User: The target is a DUF465 domain-containing protein from Paenisporosarcina.

Target sequence: MSFFSKIFEAKNRRKTDRSIEQYNTKHGRLMSQVSEYEMIEKIDPTAEALILKRQLMKEKIILIERERNQLIQQLQTYIAKHKPASNSRYHVMLNKLNK

Starting nanobody, numbered sequentially along the chain: QVQLVESGGGSVQAGGSLRLSCAASGKSLSSYNLGWFRQAPGKEREGVAALLTKSGRTYYADSVKGRFTVSLDNAKNTVYLQMNSLKPEDTALYYCAALDAYGGGYSVSDDDFYWGQGTQVTVSA

This is the structural model for those sequences.
């Protein structure tokens, strides 16, 4: 079963909201941590352990952004096909993910 | 974008103190990780101190630990470098720099840092 058919079911609405909030929190934390390590590396380029940790975090950011982009694309496809009202749940979800 | 202007440099005898200021316009410094750098004639630029504004943590080069303190005044949108127990080896052009604390972190080069023009510190024996 497609994980997107579950997103549009009414019974999964709260679960989908929690997943979007968890994504936003995780992405923000990782981006902030990477920025901190970039400044520290600029100050002290010999901090090798932090350089590796920063690289791993960048890889995690890339992966979770791909998951977001897939969801965005599927929401856009759903909206184009079914043309729900402009204030629909699907437009709200899309707006949250694009921020 | 954010514009940075350093001030407070000057000449001082060894053992003295100076406080450098880096005033920002255009954007609030609370949105940036902040750093102080220095460059002596004929040497490469080196890092001195950082203030990581999201966590509130600071980082110092070993050569300045215990002597220098970085701080931020949000109301004045100004980051400071308090320099105590100054040595002739601290003589350099001092720069502040800013890096977006959130949005630019996954692909960063020197072009992503905002730099001031610098303020001269000269420490005589």
């Amino acid at each position: 079963m497609s994980f997107f058919s579950k997103i549009f079911e009414a019974k999964n609405r709260r679960k989908t909201d929690r997943s979007i909030e968890q994504y936003n929190t995780k992405h923000g934390r990782l981006m902030s941590q990477v920025s901190e390590y970039e400044m520290i590396e600029k100050i002290d380029p010999t901090a090798e352990a932090l350089i590796l940790k920063r690289q791993l975090m960048k890889e995690k950011i890339i992966l979770i952004e791909r998951e977001r982009n897939q969801l965005i694309q599927q929401l856009q496809t759903y909206i184009a096909k079914h043309k729900p009202a402009s204030n629909s749940r699907y437009h709200v979800m899309l707006n949250k993910l694009n921020k | 974008q954010v514009q940075l202007v350093e001030s407070g440099g000057g000449s001082v005898q060894a053992g003295g103190s100076l406080r450098l200021s880096c005033a920002a316009s255009g954007k609030s410094l609370s949105s940036y990780n902040l750093g102080w750098f220095r460059q002596a004639p004929g040497k490469e630029r080196e890092g001195v101190a950082a203030l990581l504004t999201k966590s509130g943590r600071t980082y110092y080069a070993d050569s300045v630990k215990g002597r220098f303190t970085v701080s931020l005044d949000n109301a004045k949108n100004t980051v400071y470098l308090q320099m105590n127990s100054l040595k002739p080896e601290d003589t350099a052009l001092y720069y502040c720099a800013a890096l977006d604390a959130y949005g630019g972190g996954y692909s960063v080069s020197d072009d992503d840092f905002y730099w001031g023009q610098g303020t001269q510190v000269t420490v005589s024996a």

Model: All structures and binding effects here are predictions from computer-generated interfaces, not measurements.

User: The first round is N33T's substitution with one at 105: N33->T/G105->K. Nanobody N33 hydrogen-bonds to target S35 and lies against E36 and M39, while G105 grazes M31, V34 and K58. What happens?

Model: The modelled interface deteriorates, so the starting design remains the parent. T33 keeps target S35 and M39 but loses E36, and nearby contacts loosen. Threonine's branched shape may fit less well, though K105 could also be responsible.

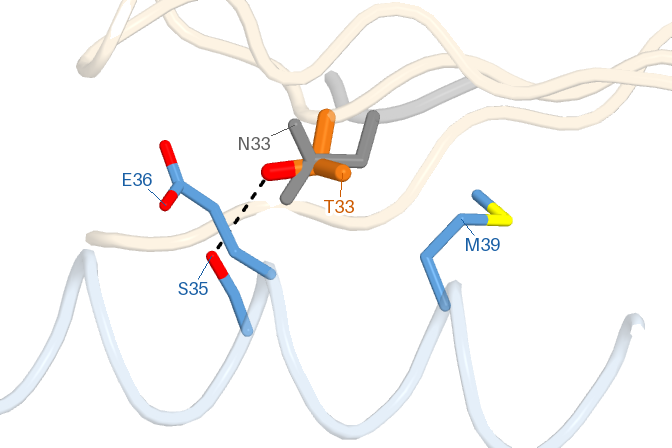
N33->T beside target S35, E36 and M39, with the old side chain gray, the new one orange and target residues blue. Only one of the repeated predictions is pictured each time, with dashes for its possible hydrogen bonds; only those that persist from model to model count as bonds in the text.

User: What about R57->I/G105->R? Nanobody R57 has no lasting contact, and G105 only light ones.

Model: The pair is predicted to be neutral and is not kept. R105 forms a salt bridge with target E65, perhaps offset by the loss of a backbone hydrogen bond between nanobody S55 and target E36.

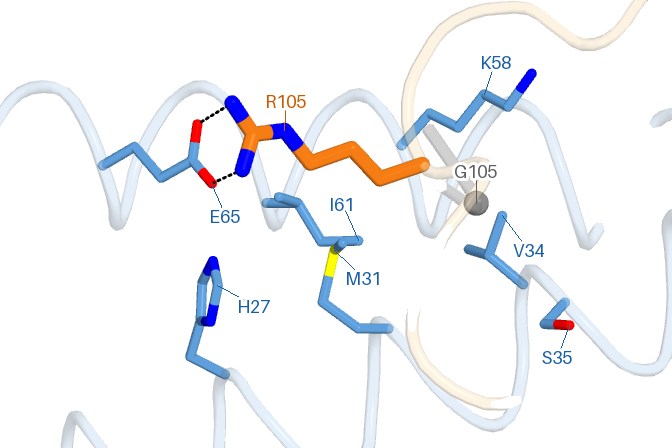
G105->R with target M31, K58, I61 and E65.

User: And L52->Y/G105->Q? Besides that glycine, this replaces a CDR2 leucine resting on target E36, M39 and I40.

Model: The modelled interaction gets much weaker, with no reliable binding pose. Tyrosine may be too large for the leucine's place, but the mutations are not tested separately.

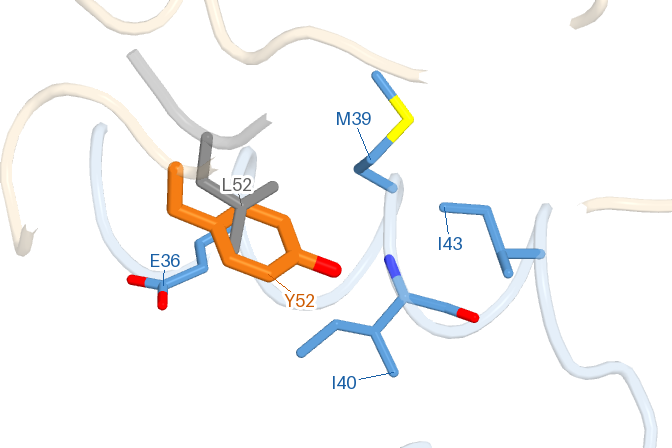
L52->Y with target E36, M39, I40 and I43.

User: L52->K/K54->G changes the same leucine and a lysine that skims target S32 and E36. How does it fare?

Model: It is expected to reduce affinity sharply, and the model cannot place the nanobody with confidence. A charge beside target M39 and I40 is plausibly costly, and glycine may loosen the loop.

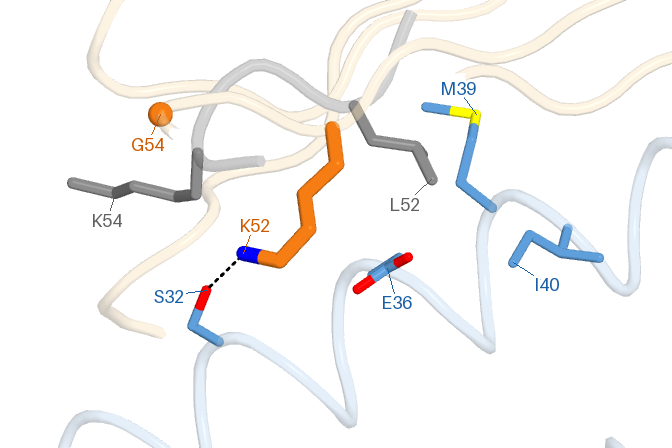
L52->K/K54->G with target S32, E36, M39 and I40.

User: Next is L34->M/S55->N. Nanobody L34 brushes target M39, and S55 makes two hydrogen bonds with target E36.

Model: The modelled interaction is about as strong as before, and the parent stays. N55 only grazes target E36, suggesting that the serine's bonds are dispensable.

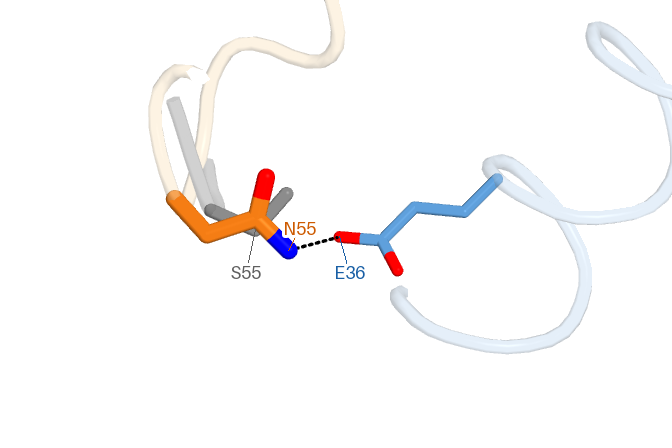
S55->N with target E36.

User: What does G35->M/L99->F do? Nanobody G35 just reaches target M39, and L99 leans on target E38.

Model: The modelled interface deteriorates severely, leaving no dependable pose. Both mutations add bulk, which may crowd the target helix.

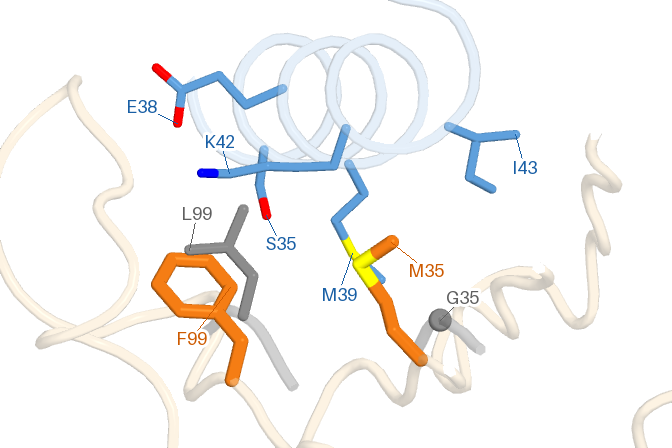
G35->M/L99->F with target S35, E38, M39, K42 and I43.

User: How about N33->D/Y102->I? N33 contacts target S35, E36 and M39, and Y102 sits against target G28.

Model: This is predicted to weaken binding greatly, and no trustworthy pose emerges. Aspartate would put a negative charge beside target E36, a possible cause, though the pair cannot be disentangled here.

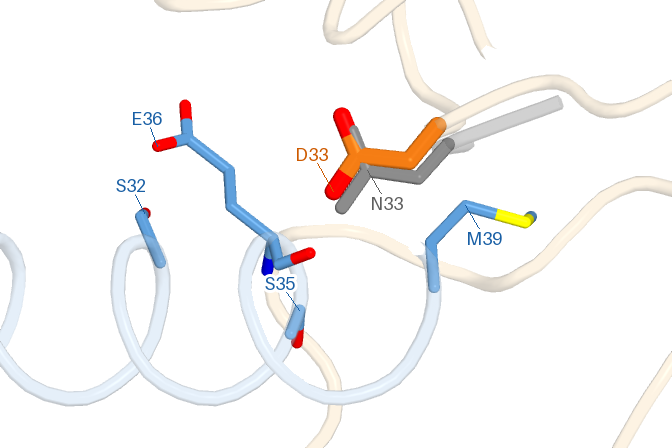
N33->D with target S32, S35, E36 and M39.

User: N33->F/D110->N replaces that asparagine again, along with an aspartate that forms a salt bridge with target K42. The result?

Model: It is predicted to be strongly deleterious, with the pose unresolved. Phenylalanine cannot make the side-chain hydrogen bond to target S35 and may not fit, while N110 gives up the charge pairing.

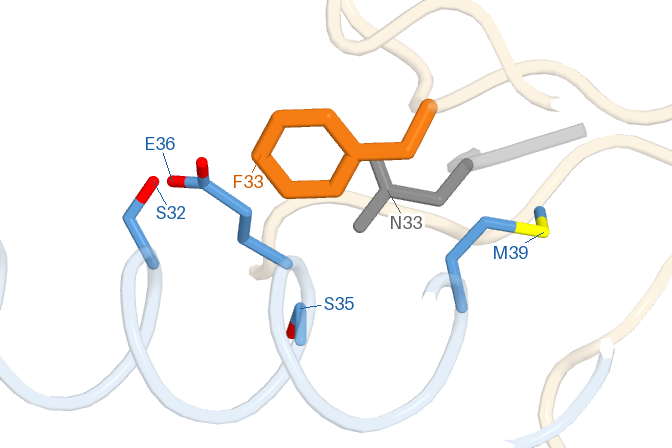
N33->F with target S32, S35, E36 and M39.

User: What about A97->F alone? The alanine makes only faint contact with target M39.

Model: The modelled interaction gets weaker. F97 reaches target M39 and K42, but nanobody F37 loses its hold on target M39 and I43. The ring seems to displace existing packing.

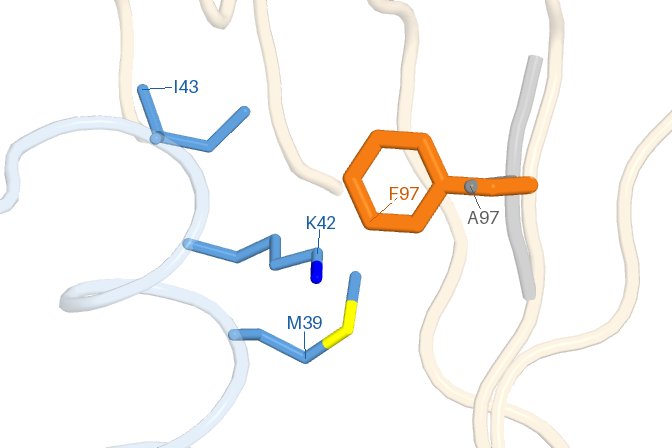
A97->F with target M39, K42 and I43.

User: And A50->M, where the alanine rests against target I43?

Model: Affinity is expected to fall steeply, and the model finds no convincing pose. This single mutation suggests there is room for only a small side chain.

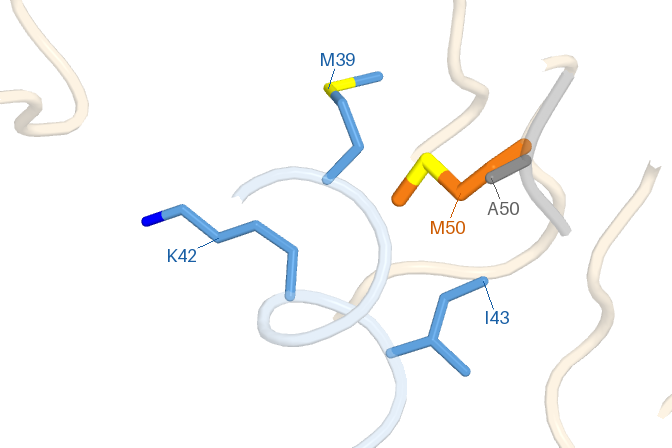
A50->M with target M39, K42 and I43.

User: G105->W/D110->W replaces the glycine near target M31 and the aspartate paired with target K42. What follows?

Model: The predicted effect is neutral, so the parent is retained. W105 lies on target M31 and W110 on K42, which nanobody W115 no longer contacts. The added packing may compensate for the lost salt bridge.

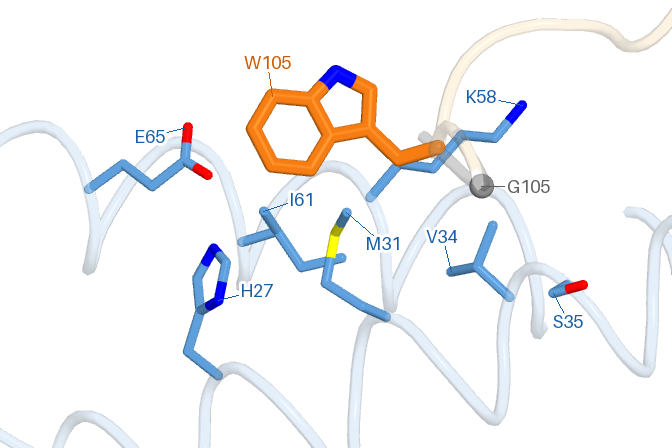
G105->W with target M31, V34, K58 and I61.

User: Then L34->G/D100->N? L34 is marginally in touch with target M39, and D100 has a backbone hydrogen bond with target S35.

Model: The modelled interface is essentially unchanged in quality, and neither mutation is kept. N100 retains the bond, as a backbone interaction can. The salt bridge from nanobody D110 to target K42 disappears without evident net cost.

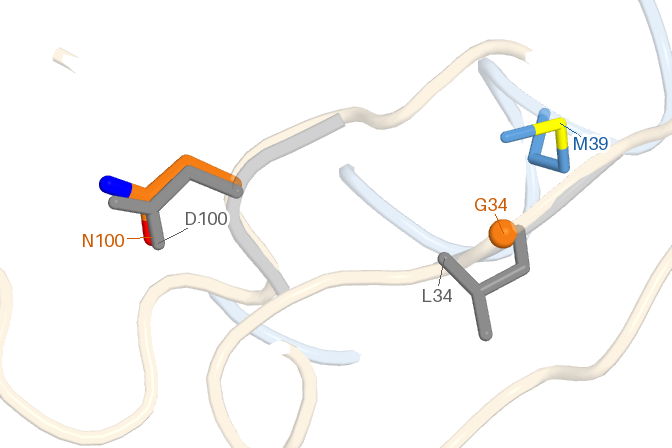
L34->G/D100->N with target M39.

User: What of N33->Y/G103->N? N33 bonds to target S35, and G103 brushes target M31.

Model: The pair is predicted to be highly deleterious and gives no credible pose. Every variant replacing N33 has done worse, suggesting a snug polar site, although each carries a second mutation.

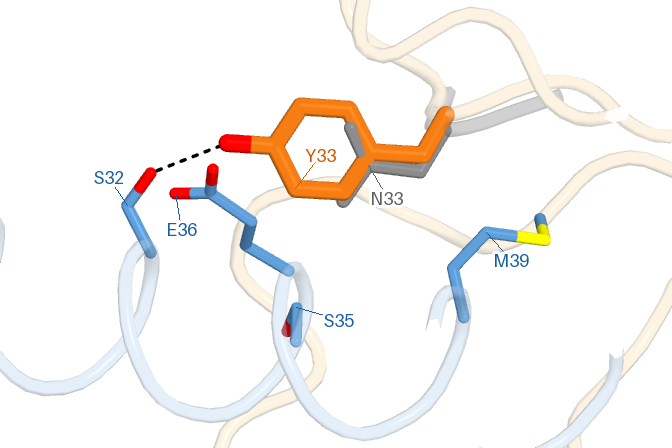
N33->Y with target S32, S35, E36 and M39.

User: Now L52->Y/Y59->A. L52 covers target E36, M39 and I40, while Y59 lies on I40, I43 and D44 and hydrogen-bonds to D44.

Model: The modelled interaction gets far weaker, and the pose is uncertain. Alanine cannot supply the ring's packing or its hydroxyl, and tyrosine at 52 may again be too bulky.

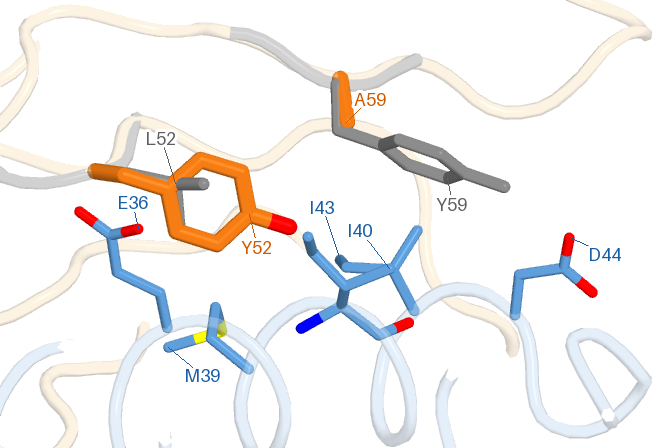
L52->Y/Y59->A laid onto the parent's pose, with target E36, M39, I40, I43 and D44.

User: What does G103->R do alone, at the glycine that skims target M31?

Model: The modelled interface improves, and this becomes the parent. R103 lies against target E38 and forms a salt bridge with it, while CDR3's backbone hydrogen bonds to target S35 rearrange. The long, positive side chain probably helps by reaching an acid that previously had only hydrophobic partners.

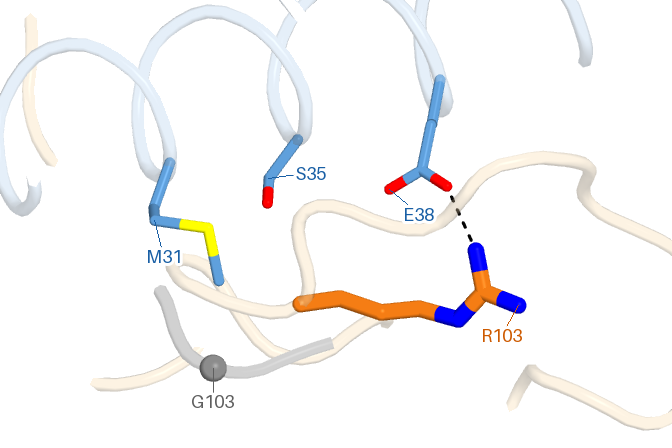
G103->R with target M31, S35 and E38.

User: On that parent, how does K54->T/Y106->D fare? K54 grazes target S32 and E36. Y106 rests on target K58 and has a backbone hydrogen bond with R54.

Model: It is predicted to strengthen binding, and both mutations carry forward. T54 settles on target S32 and hydrogen-bonds to E36. D106 keeps the tyrosine's contacts and brings a negative charge near two basic target residues. Either could explain the gain.

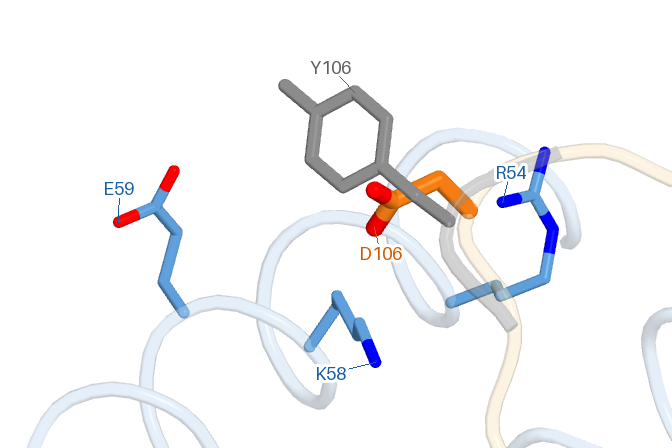
Y106->D with target R54, K58 and E59.

User: And Y102->I/V108->A? Y102 now contacts target G28 and S32, and V108 touches target E38.

Model: This is expected to enhance affinity, giving a new parent. I102 lies on target M31 and S32, while A108 only brushes E38 and K42. Isoleucine may suit the methionine better, though the credit cannot be divided. The earlier loss with N33->D/Y102->I now points more toward D33, although the parent differed.

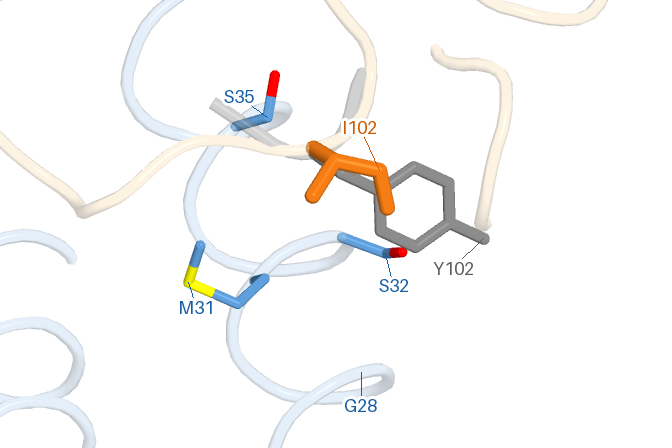
Y102->I with target G28, M31, S32 and S35.

User: What about T54->H/F113->D? T54 sits on target S32 and E36, and F113 on target M39 and K42.

Model: The modelled interface deteriorates markedly. H54 keeps the threonine's contacts and adds a hydrogen bond to target S32, but D113 leaves M39 and scarcely reaches K42. Lost aromatic packing is the likelier cause.

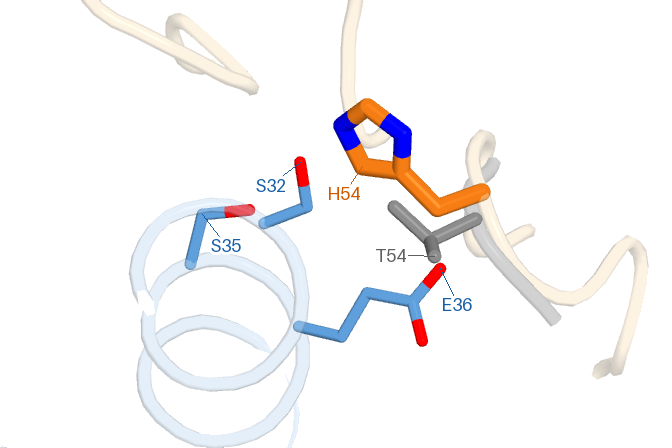
T54->H with target S32, S35 and E36.

User: And L52->V, shortening the leucine on target E36, M39 and I40?

Model: It is predicted to be deleterious, so the parent stands. V52 retains only target E36, apparently too short to reach M39 and I40. Together with the tyrosine and lysine variants, this suggests a need for a medium-sized hydrophobic side chain.

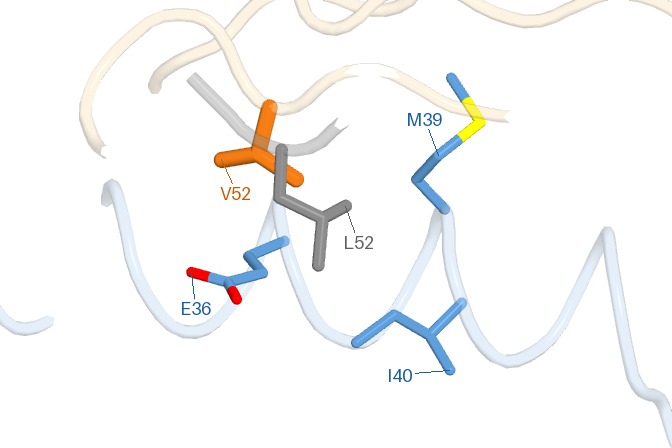
L52->V with target E36, M39 and I40.

User: Which design is best overall, and what does this target want?

Model: The best carries K54->T/Y102->I/G103->R/Y106->D/V108->A. It has a confidently modelled interface and is predicted to bind far better than the start.

Its sequence: QVQLVESGGGSVQAGGSLRLSCAASGKSLSSYNLGWFRQAPGKEREGVAALLTTSGRTYYADSVKGRFTVSLDNAKNTVYLQMNSLKPEDTALYYCAALDAIRGGDSASDDDFYWGQGTQVTVSA

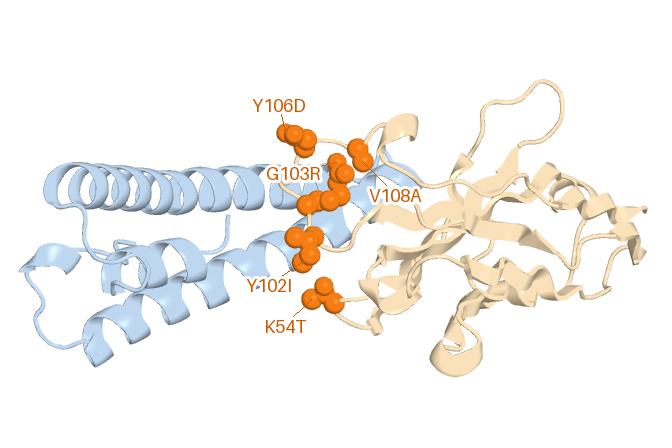
The final complex, with the target pale blue, the nanobody pale orange and side chains that differ from the start as orange spheres.

The predictions favor close hydrophobic packing around target M39, I40 and I43. The nanobody supplies this with a small A50, a medium-sized L52 and aromatic F37, Y59 and F113, with Y59 also hydrogen-bonding to target D44. Along the same helix, they favor compact, polar N33 at target S35, with T54 near S32 and E36 and hydrophobic I102 on M31.

They also favor complementary charges around this patch. Nanobody R103 against target E38 is the only gain traced to one mutation, and D106 pairs with target K58 in the final model. The bonds from nanobody S55 and D110 appear more negotiable, and position 105 can accept large residues without a clear benefit.

The predictions argue against added bulk at nanobody 50 and 97, and against shortening L52. Less certainly, since these mutations come in pairs, they disfavor replacing N33, putting a ring or charge at 52, enlarging G35 and L99 together, and removing the rings of Y59 or F113.